# A nanobody interface with a ubiquitin-like protein

Target, a ubiquitin-like protein or one domain of it: MITAKTSSGFEIELDENIFRKDTELTEAMVFLDTDASGKCLFTAINHLLGPEGKKRLYEHLRTPEGTVALDDLAKAFGELVSCIKDGKNSASSPT

Starting nanobody (VHH): QVQLVESGGGLVQPGGSLRLSCAASGFELSDYWVYWVRQAPGKGPEWLSHMEPDEDDTKYTDSVKGRFTISRDNAKNTLYLQMNSLKPDDTAVYYCVAIDLENVFGSYWGQGTQVTVSS

Co-folded model of the target and the binder:
Amino acid sequence: MITAKTSSGFEIELDENIFRKDTELTEAMVFLDTDASGKCLFTAINHLLGPEGKKRLYEHLRTPEGTVALDDLAKAFGELVSCIKDGKNSASSPT
Amino acid sequence: QVQLVESGGGLVQPGGSLRLSCAASGFELSDYWVYWVRQAPGKGPEWLSHMEPDEDDTKYTDSVKGRFTISRDNAKNTLYLQMNSLKPDDTAVYYCVAIDLENVFGSYWGQGTQVTVSS
């Protein structure tokens, strides 16, 4: 488990091995850039965070109008994923 | 300039084999998540397989599991897909894709290589 933190101040414990364990997460990630519907982003968020983590992220990002902006979700997801890469890449591998 | 170039496609009979290559330039494949994706005529793209940067885990979609093998040669900066027991349903354009986890919304795609499985 690693502690991941976004620029907006959201903090959560993530399984740094999740990409080995969850093929649906990694499948959704290959299409994030090209999926105009946004379904792949929502799938990836569900699998990365689980139901409780997703609920916490949505409440963190919720506007006073009661909505959660798609670009806020996308930014947070990208930042959380990069925390996993930083943890793996900083572990010991010379590259 | 980041570039991915697929090669090795062609016409093959059912039951045959092909080995696809994806040569990368402008970045180190070992630092990226790498994928094989295919698109059959008239269908949406389909994820087939991927490798993580550390090469310990490979994953496959059910339809290719046991028949296709993803591999990487870091010295040649090249990704491979060994395809065995090919079926007509494997006919598609095959793409390699690279993703940096620090920029998951900016994927790199090759131009694709055509594989045709027909008698």

The site is mostly helical. One stretch of the target presents Phe19, Arg20, Thr23, Thr26, Glu27 and the hydrophobic run from Met29 to Leu32, followed by a loop with Asp33 and Thr34. Another contributes Ala74, Phe77 and Val81, then continues past Lys85 to a loop containing Lys88, Asn89 and Ser90. At the start, the nanobody's CDR2 faces target Arg20, its CDR1 and framework cover the surface from Phe19 to Phe31, and its CDR3 reaches Leu32 and the helix carrying Val81.

All structures here are computed, as is every verdict on whether a mutation strengthens, weakens or maintains binding; nothing was measured. Residues are numbered sequentially along each chain, not by an antibody scheme. Each mutant is made from, and compared with, the best design so far, called the parent sequence. All mutations are in the nanobody.

## CDR2 and the rim of the site

Aspartate 57 to serine, together with isoleucine 99 to valine, is predicted to be harmless. Ser57 gives up the salt bridge to target Arg20, nanobody Glu52 loses its own, and the shorter Val99 only grazes target Val30. These contacts appear dispensable at this stage, but nothing is gained and the parent sequence stays.

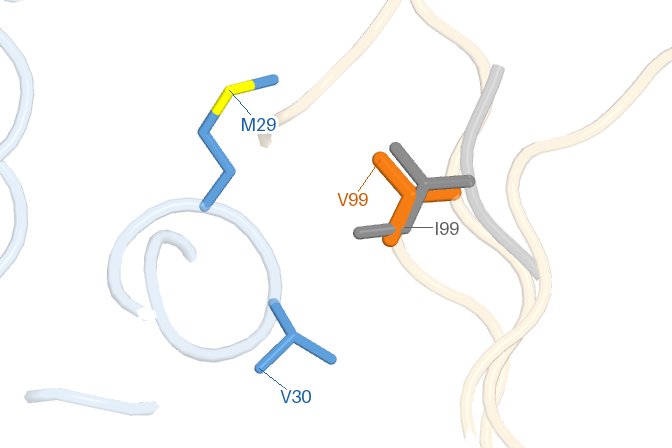
Isoleucine 99 to valine beside target Met29 and Val30, with the old side chain in gray, the new one in orange and target residues in blue. Here and below, any dashes link polar atoms that lie close in one sampled model; some don't hold up in repeat predictions, and the text doesn't count them.

For aspartate 31 to asparagine with aspartate 57 to leucine, the predicted effect is neutral. Asp31 hardly reaches target Lys85, and Asn31 has no lasting contact. Leu57 cannot form a salt bridge but still rests against target Arg20, whose side chain has a nonpolar stem. Neither mutation is kept.

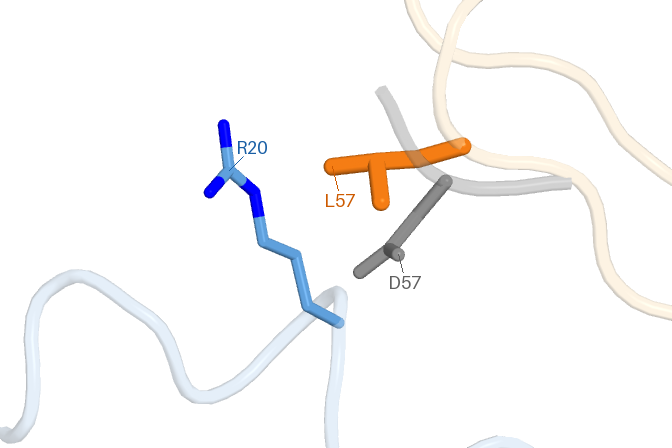
Aspartate 57 to leucine next to target Arg20.

Changing both lysine 59 and leucine 101 to phenylalanine is predicted to leave stability unchanged. Phe59 stays against target Arg20 without the lysine's hydrogen bond to its backbone. Phe101 keeps target Lys85 but leaves Val81, which nanobody Trp33 picks up. Salt bridges from nanobody Glu52 and Asp100 also lapse. The contacts shift without net benefit, so the mutant is set aside.

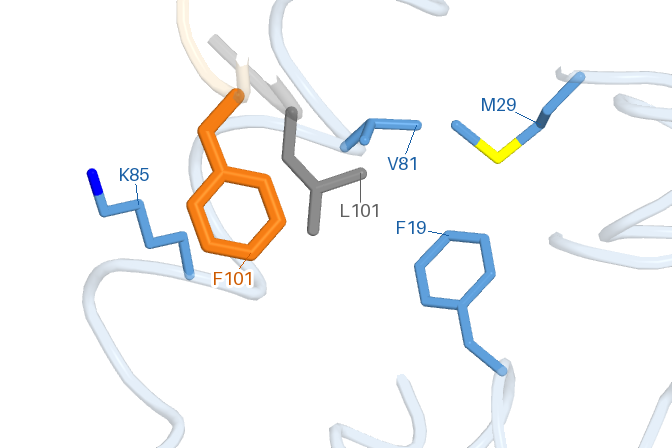
Leucine 101 to phenylalanine among target Phe19, Met29, Val81 and Lys85.

Histidine 50 to tyrosine plus aspartate 54 to histidine is predicted to destabilize the complex, and the mutant cannot be placed reliably on the target. In the parent sequence, His50 sits against target Thr26, while Asp54 pairs with target Arg20 and Lys88. Crowding by the larger ring or loss of the negative charge could be responsible.

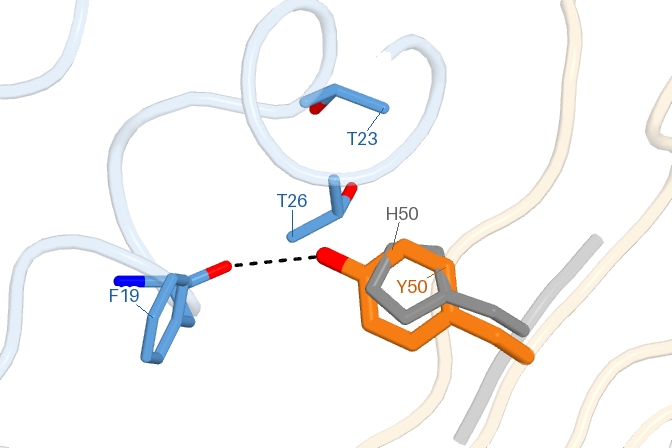
Histidine 50 to tyrosine near target Phe19, Thr23 and Thr26.

Aspartate 31 to glutamate alone is predicted to be harmless. The longer acid finds no steady partner to replace the faint contact with target Lys85. Elsewhere, nanobody Trp33 gains target Met29 and nanobody Glu52 loses its salt bridge to Arg20. The starting design remains the parent sequence.

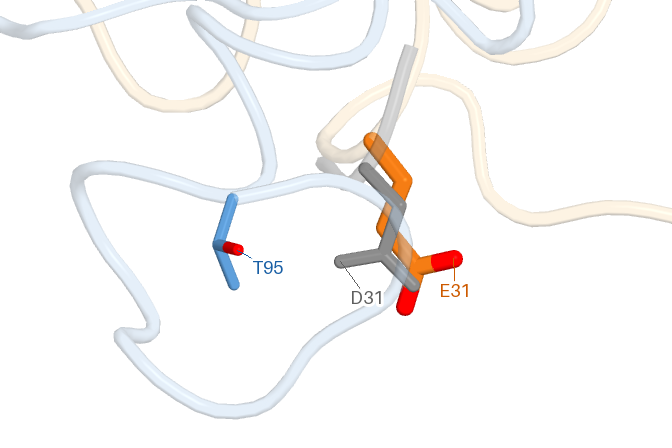
Aspartate 31 to glutamate, shown with target Thr95.

## The hydrophobic centre and CDR3

The predicted effect of tryptophan 33 to aspartate is negative. The indole ring lies against target Phe19 and Thr26, and with a small acid in its place the model finds no dependable binding position. Aspartate probably covers too little of this surface, and its charge is costly to shield from water.

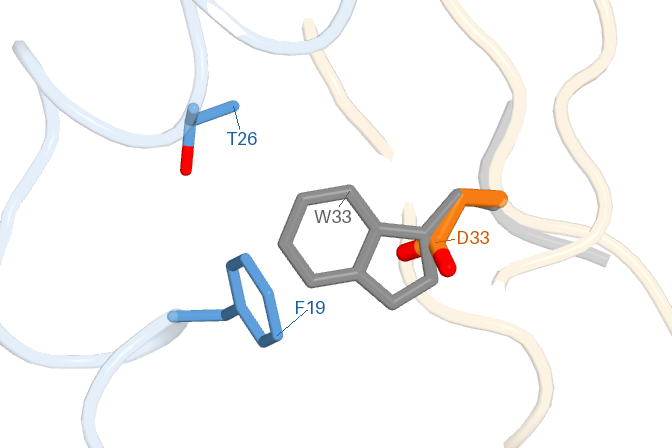
Tryptophan 33 to aspartate by target Phe19 and Thr26.

Valine 104 to glycine is predicted to be harmful. Val104 nestles among target Leu32, Phe77 and Val81, whereas the mutant's placement is uncertain. Removing the side chain likely leaves this hydrophobic patch unfilled and may also loosen CDR3.

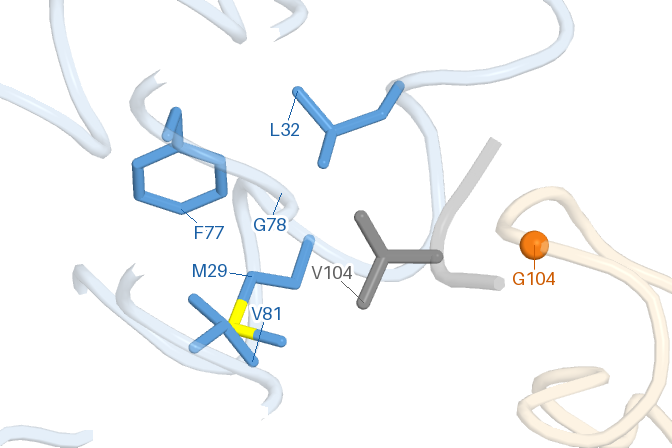
Valine 104 to glycine, laid onto the parent sequence's pose, with target Met29, Leu32, Phe77, Gly78 and Val81.

Combining leucine 101 to threonine with phenylalanine 105 to tryptophan is predicted to destabilize the complex, and no well-defined arrangement emerges. Leu101 originally meets target Val81 and Lys85, and Phe105 fits against target Leu32, Leu41 and Ala74. Threonine may offer too little nonpolar surface, or tryptophan may be too bulky; the pair does not separate these possibilities.

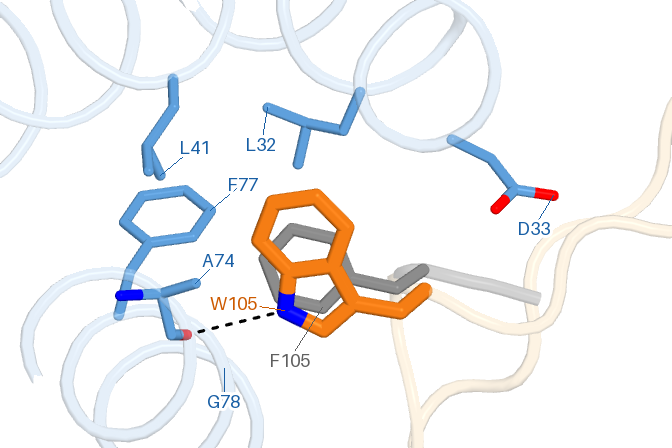
Phenylalanine 105 to tryptophan amid target Leu32, Asp33, Leu41, Ala74, Phe77 and Gly78.

Isoleucine 99 to threonine is predicted to be harmful. Ile99 touches target Val30, and the mutant has no trustworthy docking position. Valine, which is about the size of threonine, is tolerated here, so the likely problem is a hydroxyl group in nonpolar surroundings.

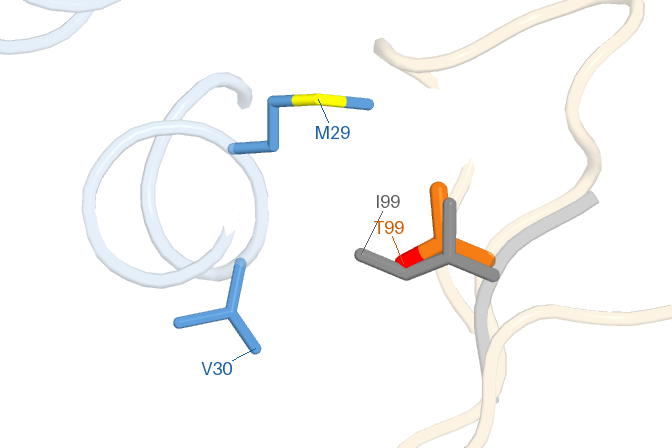
Isoleucine 99 to threonine facing target Met29 and Val30.

Isoleucine 99 to methionine is predicted to stabilize the complex. The contact moves from target Val30 to Met29, while nanobody Leu101 gains target Phe19 and nanobody Trp109 gains target Thr34. In exchange, nanobody Glu52, Val104 and Ser107 lose contacts with target Arg20, Val81 and Asp33, respectively. A longer, unbranched side chain may settle better into the surface while remaining nonpolar. This mutant becomes the parent sequence.

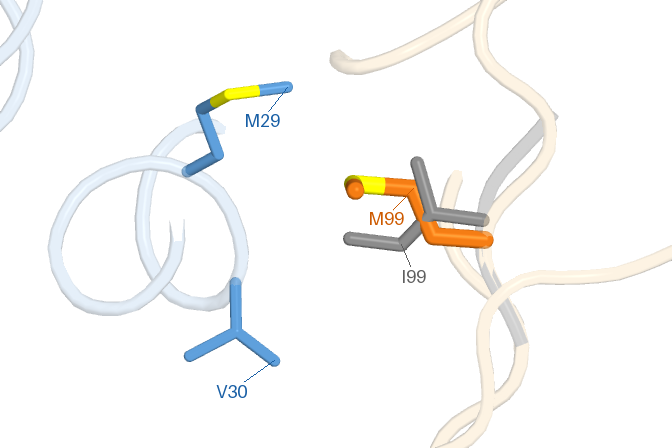
Isoleucine 99 to methionine facing target Met29 and Val30.

## Contacts around target Val30 and Lys88

Tyrosine 35 to threonine, paired with aspartate 54 to tyrosine, has a negative predicted effect. Thr35 keeps target Val30 but loses the tyrosine's hydrogen bond to the backbone of target Thr26. Asp54 has no stable contact in this parent sequence, and Tyr54 only brushes target Lys85. Nanobody Val104 regains target Val81, but Val37 loses target Val30 and Glu102 loses a hydrogen bond to target Ser82. The new ring seems to offer little in return, and the pair is dropped.

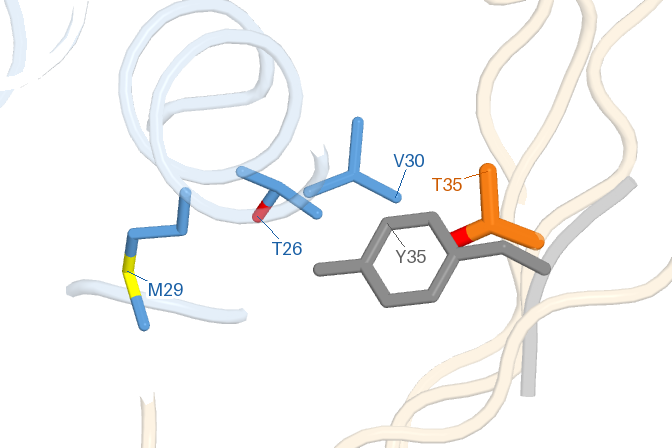
Tyrosine 35 to threonine near target Thr26, Met29 and Val30.

Tyrosine 35 to threonine with serine 107 to asparagine is predicted to be helpful. Thr35 again retains only target Val30. Where Ser107 skims target Val30 and Asp33, Asn107 hydrogen-bonds to the backbone of target Met29 and Val30, and its own backbone bonds to Asp33. An amide is well suited to the free carbonyls at a helix end.

Nanobody Asp31 and Tyr32 also engage target Asn89, while Asp100 and Leu101 let go of target Lys85. Asn107 is a plausible source of the gain, though it is not tested alone. Both mutations enter the parent sequence.

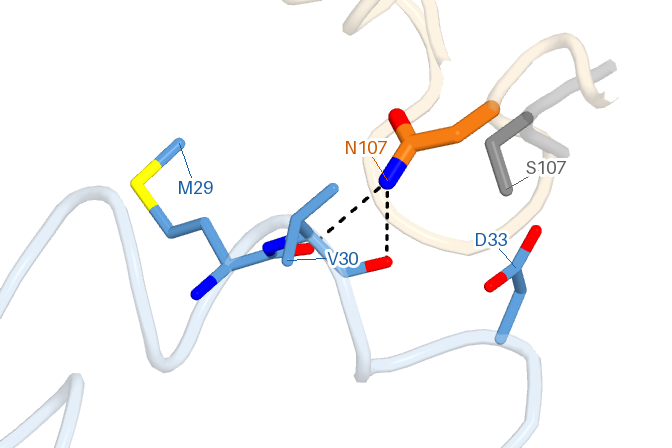
Serine 107 to asparagine with target Met29, Val30 and Asp33.

Glutamate 52 to glycine together with aspartate 54 to tyrosine is predicted to stabilize the complex. In this parent sequence, Glu52 forms a salt bridge with target Arg20 and Asp54 with target Lys88. Both are given up, but Tyr54 lies against the two long basic side chains and hydrogen-bonds to the backbone of target Asp86. Nanobody Asp57 takes over the salt bridge to Arg20, and Leu101 gains target Lys88.

The same tyrosine hardly reaches the target in the earlier pairing. Gly52 may make room for it, or the newly engaged loop around target Asn89 may provide a better seat. Both mutations are carried forward.

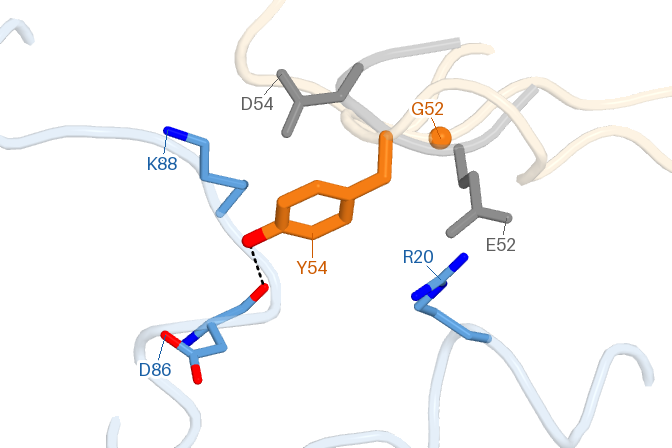
Aspartate 54 to tyrosine and glutamate 52 to glycine, with target Arg20, Asp86 and Lys88.

## CDR1, CDR2 and their target partners

Tyrosine 32 to lysine with tryptophan 33 to aspartate is predicted to destabilize the complex severely. Tyr32 rests on target Asn89, while Trp33 now covers target Phe19 and Arg20 and hydrogen-bonds to the backbone of Gly87. Lys32 holds no contact, and Asp33 of the nanobody scarcely meets target Lys88. Nanobody Asp31 also loses Asn89, and His50 loses its hydrogen bond to target Thr26. New CDR3 contacts with target Lys85 do not compensate. The earlier single mutant suggests that removing the tryptophan explains at least part of the loss.

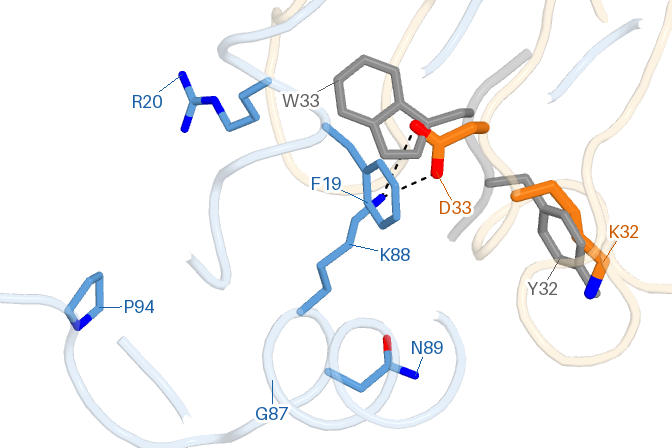
Tryptophan 33 to aspartate and tyrosine 32 to lysine near target Phe19, Arg20, Gly87, Lys88 and Asn89.

Aspartate 31 to glutamate, now in a loop that engages the target, has a neutral predicted effect. Glu31 trades a hydrogen bond to target Ser90 for a salt bridge with target Lys88. It still touches target Asn89 and keeps the main-chain hydrogen bond to it, which either acid can make. The parent sequence retains aspartate.

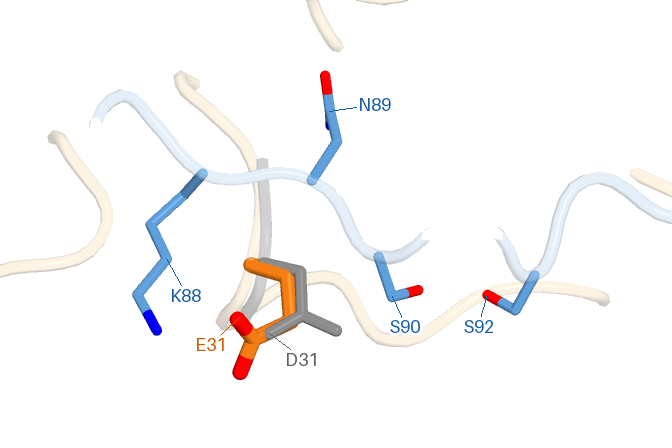
Aspartate 31 to glutamate alongside target Lys88, Asn89, Ser90 and Ser92.

Histidine 50 to valine plus tyrosine 108 to glutamate is predicted to be harmful. His50 both touches and hydrogen-bonds to target Thr26, whereas Val50 is nonpolar and barely within reach. Nanobody Leu101 loses target Lys88, although Glu102 gains Asn89. Position 108 has no persistent target contact either way, so the histidine's loss is the likelier cause, but an indirect effect of Glu108 remains possible.

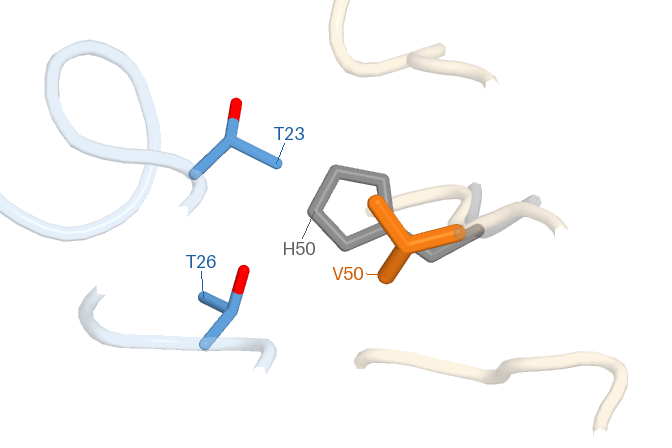
Histidine 50 to valine opposite target Thr23 and Thr26.

The predicted effect of phenylalanine 27 to tryptophan with tyrosine 32 to aspartate is negative. Neither ring at position 27 holds a target contact. Asp32 leaves target Asn89 for a salt bridge with target Lys85, and nanobody Asp31 and Pro53 lose their hold on target Asn89 and Lys88. Nanobody Glu102 gains a hydrogen bond to target Ser82 but approaches the like charge of target Asp86. The new salt bridge apparently cannot make up for the lost loop contacts, and Trp27 may also disturb CDR1.

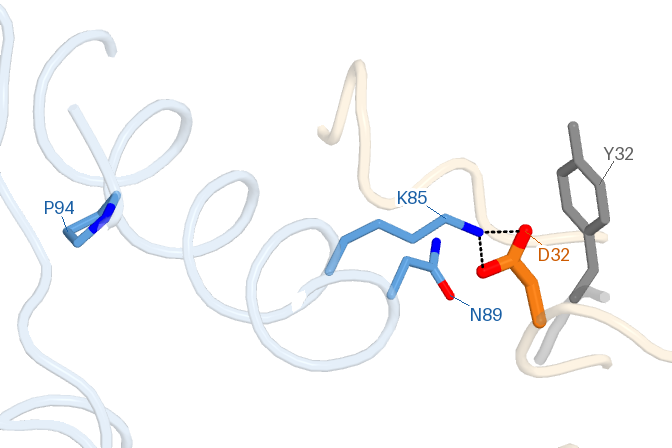
Tyrosine 32 to aspartate with target Lys85, Asn89 and Pro94.

Aspartate 57 to serine with methionine 99 to valine is predicted to destabilize the complex. Ser57 loses target Arg20 altogether. Met99 by now spans target Thr26, Met29 and Val30, of which valine reaches only Val30. The same two residues are harmless in the starting design, but here they replace a better-fitting methionine and an aspartate that may matter more with Glu52 gone.

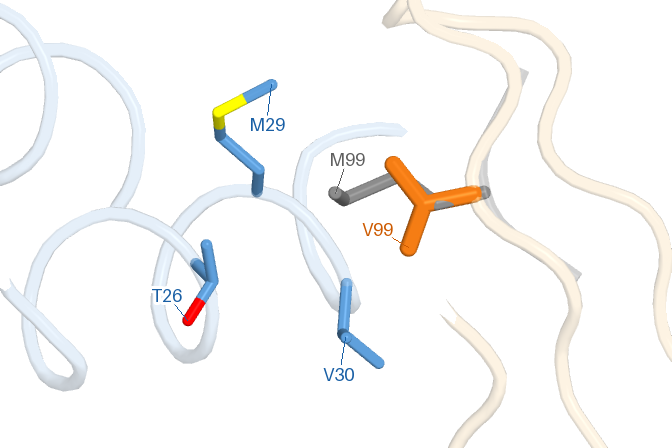
Methionine 99 to valine against target Thr26, Met29 and Val30.

Tyrosine 32 to threonine with aspartate 57 to serine is predicted to be harmful. Thr32 keeps only a faint contact with target Asn89, and Ser57 again forfeits the salt bridge to target Arg20. Nanobody Asp31 loses its main-chain bond to Asn89, and Leu101 loses target Lys88. That main-chain bond disappears in every mutant that replaces Tyr32, suggesting that the ring helps hold the two loops together. The parent sequence stands.

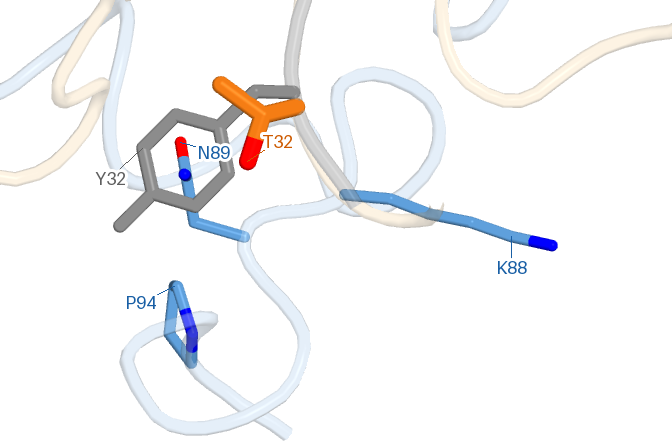
Tyrosine 32 to threonine near target Lys88, Asn89 and Pro94.

## The resulting interface

The best design carries tyrosine 35 to threonine, glutamate 52 to glycine, aspartate 54 to tyrosine, isoleucine 99 to methionine and serine 107 to asparagine. It is predicted to form a far more stable complex than the starting nanobody, and its interface is modelled with confidence.

Final sequence: QVQLVESGGGLVQPGGSLRLSCAASGFELSDYWVTWVRQAPGKGPEWLSHMGPYEDDTKYTDSVKGRFTISRDNAKNTLYLQMNSLKPDDTAVYYCVAMDLENVFGNYWGQGTQVTVSS

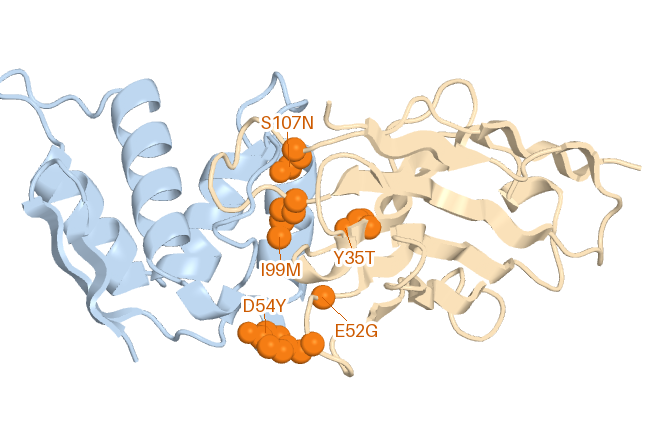
The whole final complex, with the target in pale blue, the nanobody in pale orange and side chains that differ from the start as orange spheres.

## What the target wants from a binder

The predictions favor nonpolar cover over the helical centre. Nanobody Trp33 supplies a large ring for target Phe19 and Arg20, Met99 a long flexible chain for target Thr26, Met29 and Val30, and Val104 a compact group for target Leu32, Phe77 and Val81. Nanobody Leu101 links target Phe19 and Val81 to the Lys88 loop, and Phe105 meets target Leu32 and Ala74. Framework Val37, Pro45, Trp47 and Trp109 surround target Phe31, although they are never varied.

Around this centre, the models favor polar groups with specific partners, often in the target's backbone. Nanobody Asn107 bonds to target Met29, Val30 and Asp33, His50 to target Thr26, and Asp31 to target Asn89, apparently supported by an aromatic residue at position 32. Target Arg20 and Lys88 are served by Tyr54, in combination with Gly52, and by an acid at position 57. Most of these preferences come from paired mutations, so individual contributions are less certain.

The predictions argue against a small acid at nanobody position 33, threonine at 99 and glycine at 104. With less certainty, they also discourage replacing Tyr32 or His50, or combining a polar residue at 101 with a larger ring at 105. Salt bridges alone are a poor guide: several are lost without predicted cost, and new ones to target Lys85 or Lys88 come with no predicted gain.